Changing a minibinder against N-alpha-acetyltransferase 40

The target is N-alpha-acetyltransferase 40 from an unclassified Peniophora.

Target sequence, possibly a single domain: MDIPRTMQGSNASYALQVAKATELTDSDRESIYSLWEANMKDFYMQSTSQPFNPTEKREELFHPDSRFIVYRSGEDLSSTLAAYSMFRFDFEEDELVVYCYELQISKEHQRQGLGRSLMKTLLALKQKWSMKKVMLTVFKANQSAISFYQSIGFTLDLYAGSPDYEDEEDYILMAHEGEELK

Starting binder: MELLTEEEKKELVKIFEKALKETGGKLSPKPEETLEFLKEQAKKLGKPFIRVMNVYIDFKIELEK

Modelled complex:
């Protein structure tokens, strides 16, 4: 897998780490969870479908199947967490998929291209392993995320049984089947 | 979701190593052939396909190091 080891943003340089959940340190796990909580707690607290439950989220994030692509600010050993994606290789409806469970960008590092870079990496993994799609679930209330995914070529995944925007569900499923981001 | 034991993972890795040797290191990334092989291994072991697929991906990643 030929993933770049560093990335240049507008204001900073970022070092890439690829790891299975089982390879993360306790410090890594705490920063990953904390970033999720900082970005997502309010969405979960308002959700009718997904309760806010830190214990369950930690179990999901650090499950043996979970894999991470992590960006840290700078290239040295004292770098801090800037962004990550948690994903799994999964099998849905007789299709192999890259399921993106999380895409989290720290507020201090937004608008540096990190989200696009993480999703480009997931798409490259989909291509490398000849999988059908990259897919994800997103809260309808999270319009910023939906707009971002649409801007890079994700669409509503009706084939996976996704609720559409007019259904009562508070989430949708989106997918990208192409070779390159829009 | 069912997990594989460490012994089951080791058995799968031995199976993958043998298959690689028997094909002269030419195990194809062709998804249909690889998919069928992995489904057969899952069926023989009585384990979910996705568990076997993840071991295979890790095996291939290790080979590339």

All structures and outcomes here are computed predictions, untested by experiment.

1. Problem: How does I57Q, in the binder's third helix, compare with the start? Solution: It ranks far lower, so the start remains the working design. I57 rests against target F89 and W129, whereas glutamine keeps only F89. A polar amide probably suits these aromatic rings less well than a hydrocarbon does.

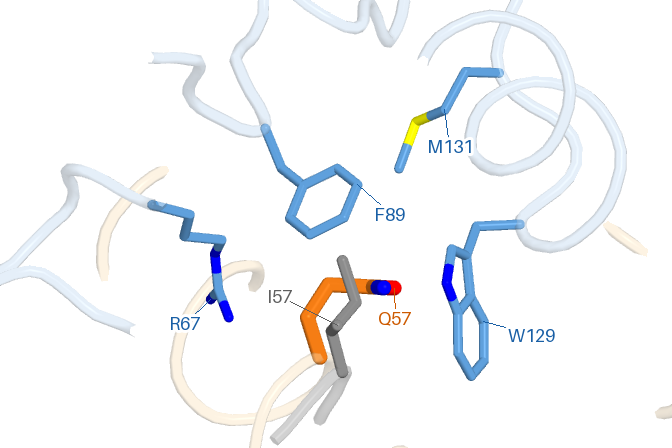
I57Q beside target F89 and W129, with the old side chain gray, the new one orange and target residues blue. Dashes in these pictures mark polar contacts in a single prediction; only those that persist from model to model count as bonds in the text.

2. Problem: What does L27F+R51Q+M53Y do? Solution: It ranks higher and becomes the working design. In helix 3, Y53 keeps methionine's contact with target L96, adds M131 and hydrogen-bonds to the backbone of W129. Binder Q51 gives up a salt bridge to target D65, while loop position 27 makes no lasting contact either way. No single change can take the credit.

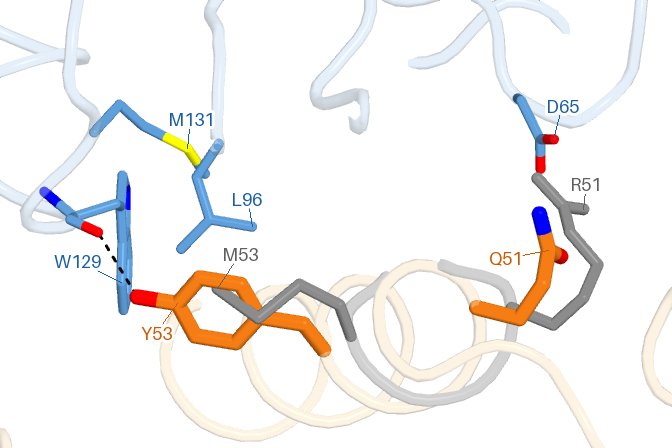
M53Y and R51Q with target D65, L96, W129 and M131.

3. Problem: How does F49L+I57V+E64D, all in helix 3, fare? Solution: The design ranks lower and is dropped. Binder residue 49 switches from target L96 to F91, and V57 still meets target F89 and W129. The shorter D64 loses the salt bridge to target K128, perhaps for lack of reach.

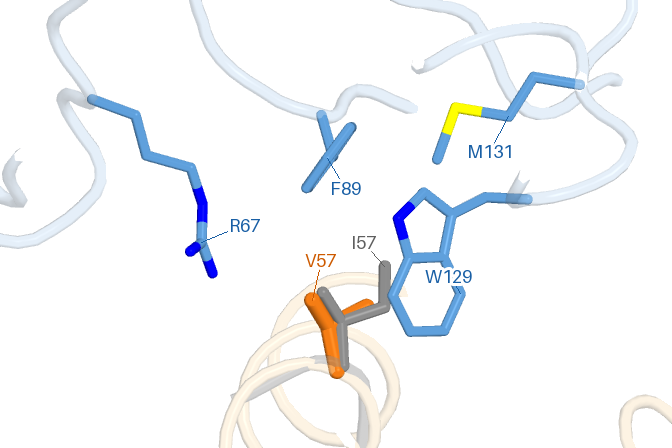
I57V near target F89 and W129.

4. Problem: Does reversing a charge in helix 1 with E7K matter? Solution: The ranking is essentially unchanged, and E7 stays. Neither side chain makes a sustained contact with the target.

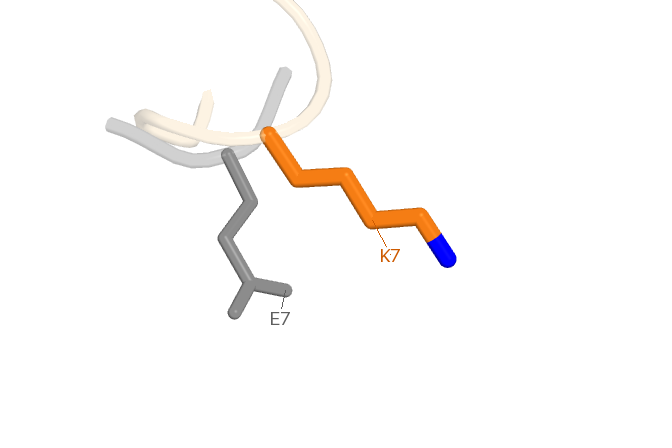
E7K, with no target residue near enough to draw.

5. Problem: Where does Q51N+I57N+E64D land? Solution: It ranks much lower and is discarded. Binder N57 still touches target F89 and W129, but puts a polar group against them. The salt bridge to target K128 disappears, as do hydrogen bonds from binder Y53 and N54 to the target backbone. Any of these could contribute.

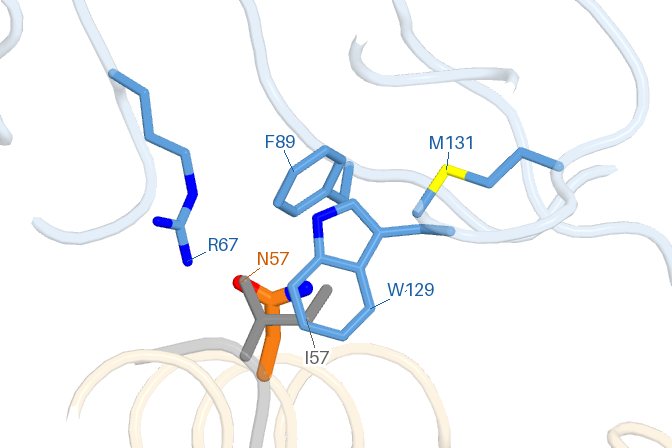
I57N beside target F89 and W129.

6. Problem: What follows from N54D+I57H+K60Y in helix 3? Solution: This ranks far lower and is not kept. Binder N54 normally hydrogen-bonds to target R67 and the F89 backbone, while binder I57 and K60 lean on target W129. The variant cannot be placed reliably, so its contacts are unknown.

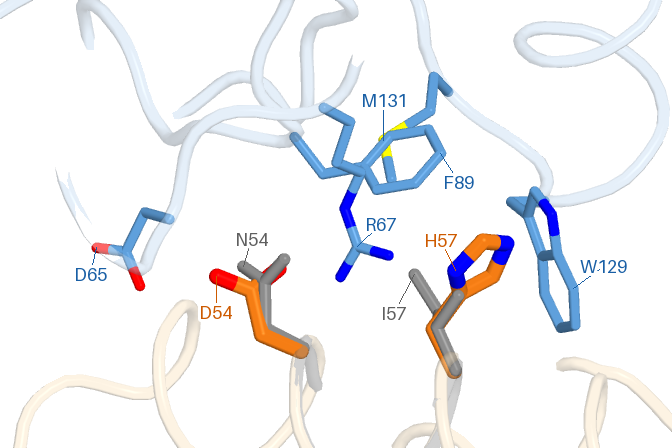
N54D and I57H overlaid on the earlier pose, near target R67, F89 and W129.

7. Problem: How does Y53L+Y56N+I57A compare? Solution: It ranks lower, leaving the working design as it is. All three helix 3 positions lose touch with target W129, and the binder shifts, its I50 leaving target F89 and F91. Shrinking them together may remove support that seats the helix.

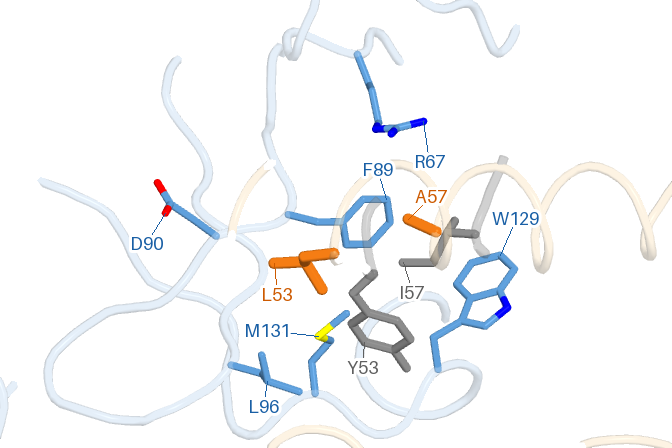
Y53L and I57A with target F89, D90, L96 and W129.

8. Problem: What is the effect of L3R+D58W+E64Y? Solution: The design ranks much lower and is set aside. It removes the helix 3 acids that pair with target K20, R67 and K128, and replaces a loop leucine grazing target H63 and D65. Lost charge pairing is a plausible cause, but no dependable pose emerges.

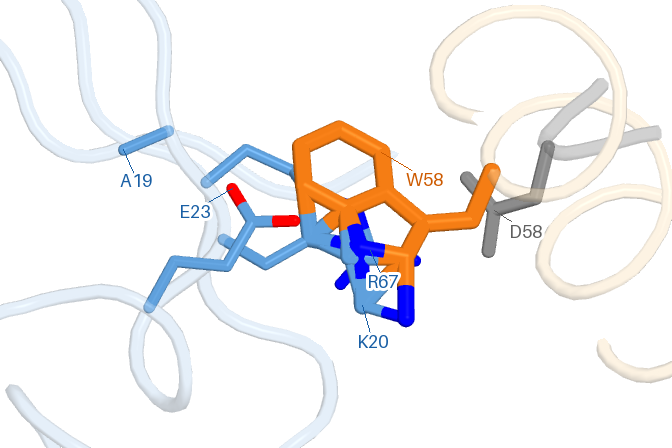
D58W near target K20 and R67.

9. Problem: How does the loop change P31N fare? Solution: It ranks higher and is carried forward. P31 only brushes target S130, and asparagine has no stable contact. However, binder P29 now meets target W129 and forms a backbone hydrogen bond to S130, while binder K30 bonds to the backbone of target Q127. Removing proline may let the loop settle differently.

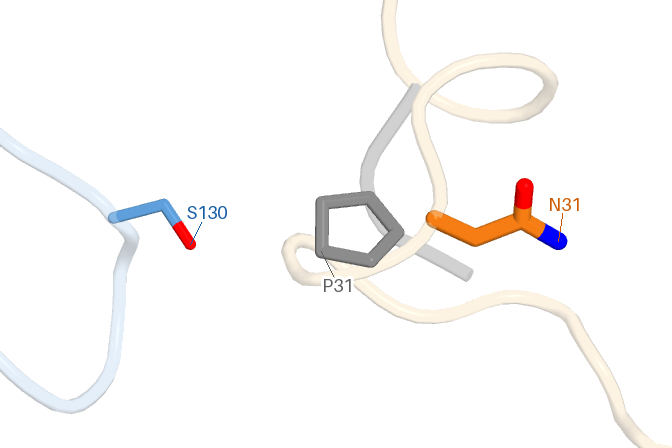
P31N beside target S130.

10. Problem: What does Y53V do on its own? Solution: The design ranks higher and becomes the working design. Valine keeps target L96 but gives up M131 and the hydrogen bond to the W129 backbone. Binder F49 regains target F91, although binder P29, K30 and N54 lose hydrogen bonds. A compact side chain may seat the helix better, but the contacts alone do not explain the gain.

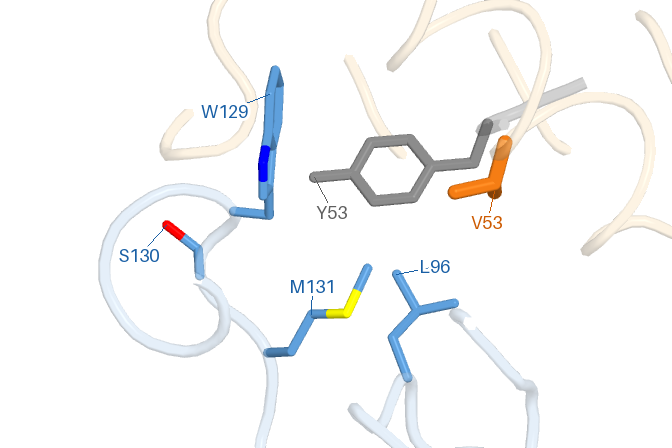
Y53V with target L96, W129 and M131.

11. Problem: Where does I57W+D58N+K60H place? Solution: It ranks far lower and is dropped. No trustworthy pose is found. Tryptophan may crowd the space beside target F89 and W129, and neutral asparagine cannot reproduce aspartate's salt bridges to target K20 and R67.

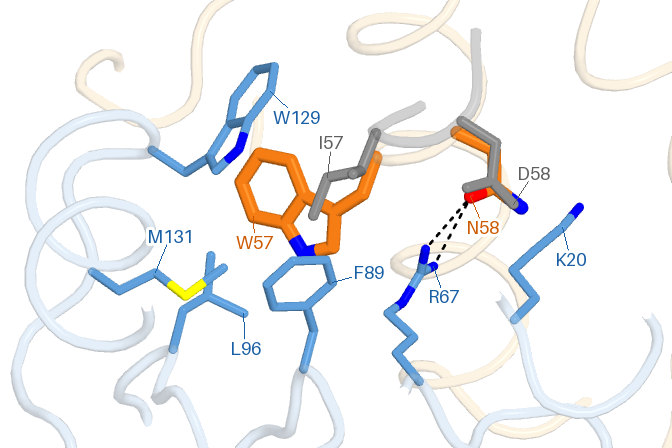
I57W and D58N near target K20, R67, F89 and W129.

12. Problem: What comes of L3I+V53F+L63E? Solution: Ranking much lower, it is discarded. Binder F53 reaches target M131 as well as L96, while binder Q51 loses its hydrogen bond to target D65. Neither I3 nor E63 engages the target, so bulk at 53 is a suspect, though the other changes could disturb the binder itself.

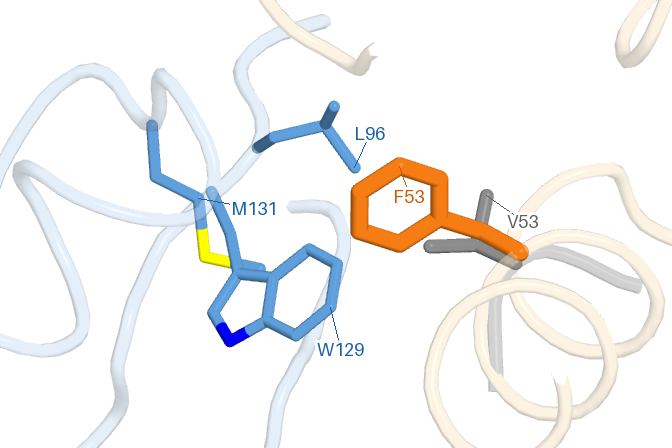
V53F beside target L96, W129 and M131.

13. Problem: How does V53F+Y56Q+D58E fare? Solution: This ranks far lower, and the working design stands. Phenylalanine again adds target M131, while glutamine loosens tyrosine's contact with target W129. Binder E58 keeps the salt bridges to target K20 and R67 but stops nestling against K20. Preserving charge is evidently not enough in this combination.

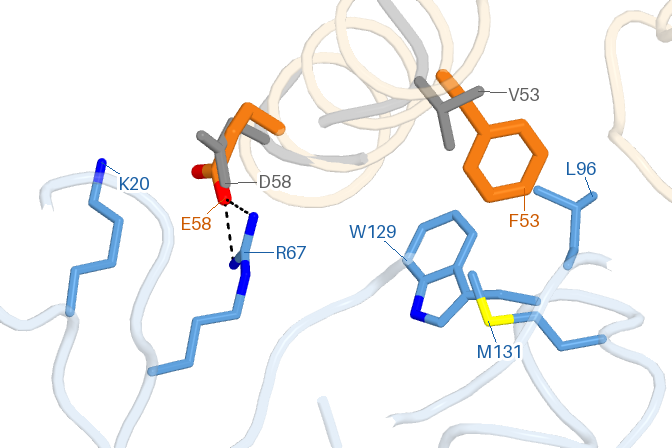
D58E and V53F with target K20, R67, L96 and M131.

14. Problem: Does removing a hydroxyl through Y56F matter? Solution: The design ranks about level, and Y56 stays. Tyrosine lies against target W129, whereas phenylalanine only skims it, suggesting that the hydroxyl and closer contact add little.

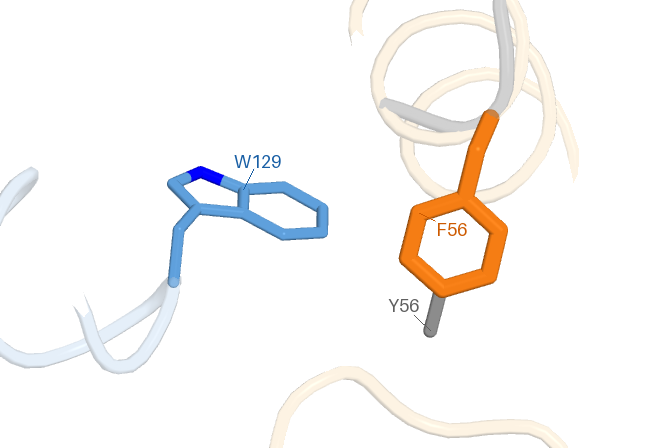
Y56F beside target W129.

15. Problem: What happens when Q51R restores the starting residue? Solution: The ranking hardly moves, so Q51 remains. A salt bridge replaces the hydrogen bond to target D65, and binder N54 regains its bond to the target F89 backbone. Either polar partner seems to serve D65.

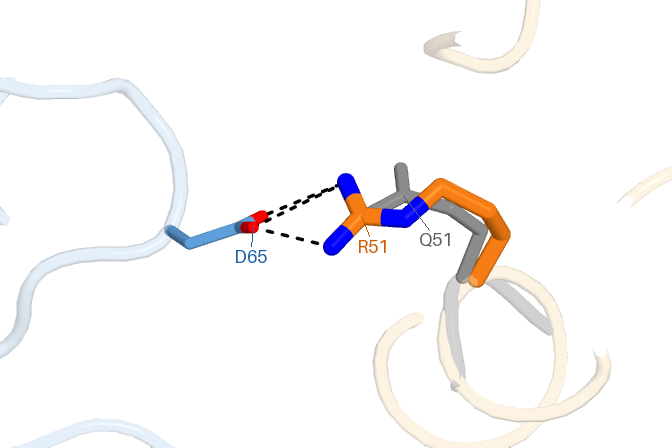
Q51R beside target D65.

16. Problem: How does K60R compare? Solution: It ranks about the same and is not adopted. Both long, positive side chains lie against target W129, which probably makes them interchangeable.

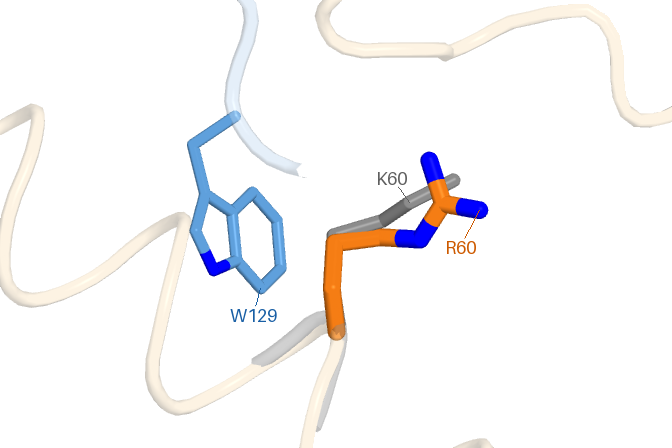
K60R beside target W129.

17. Problem: What does the loop change K30I do? Solution: The design ranks lower and is dropped. Lysine merely grazes target S130, whereas isoleucine settles against target L96 and W129. Binder F49 and Y56 lose those respective partners, so the new contacts may compete with those of helix 3.

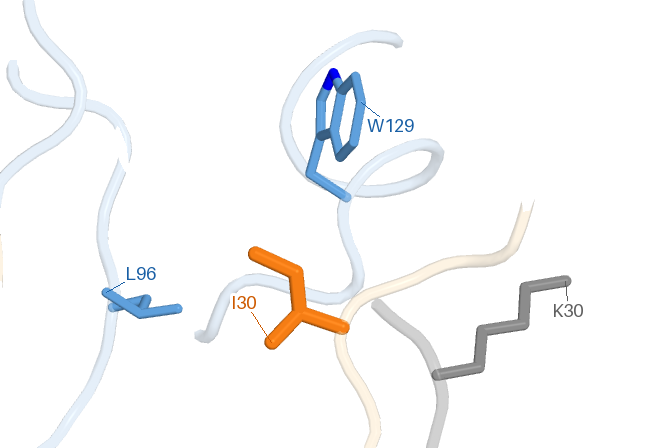
K30I near target L96 and W129, with the old binder overlaid on the new pose.

18. Problem: What does K30N do at that position? Solution: It ranks roughly level, and K30 stays. Asparagine, like lysine, just brushes target S130, consistent with a polar residue here leaving the interface undisturbed.

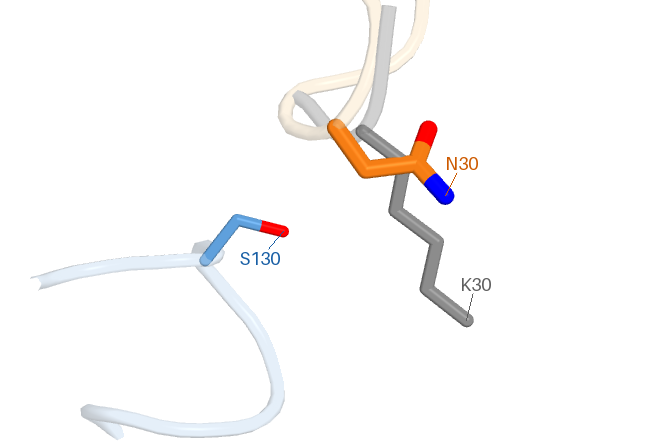
K30N beside target S130.

The best overall is design 10, which carries L27F+P31N+R51Q+M53V, ranks far higher than the start and has a confidently predicted interface.

Its sequence: MELLTEEEKKELVKIFEKALKETGGKFSPKNEETLEFLKEQAKKLGKPFIQVVNVYIDFKIELEK

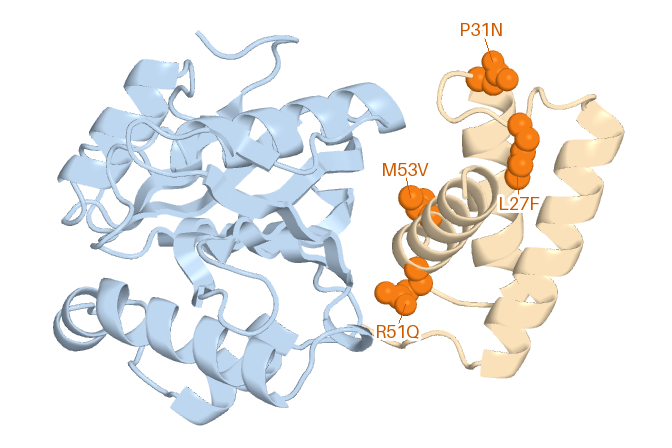
The final complex, with the target pale blue, the binder pale orange and side chains that differ from the start as orange spheres.

The predictions favor a binder whose third helix lays a hydrophobic face against target F89, F91, L96 and W129, using binder F49, I50, V53 and I57. Compact valine outranks tyrosine at 53. Every design replacing I57 ranks lower, although only glutamine is tested alone. Binder P29, Y56, K60 and I61 also surround target W129, with phenylalanine tolerated at 56 and arginine at 60.

Around that face, the favored design pairs binder D58 with target K20 and R67, and binder E64 with target K128, while binder N54 hydrogen-bonds to target R67. Support for keeping these acids and this amide comes only from combined changes. Binder position 51 can offer target D65 either glutamine or arginine. In the binder's loop, the predictions favor asparagine over proline at 31 and a polar residue at 30. They argue against a polar residue at 57, a bulky ring at 53 and isoleucine at 30, even where a replacement adds contacts.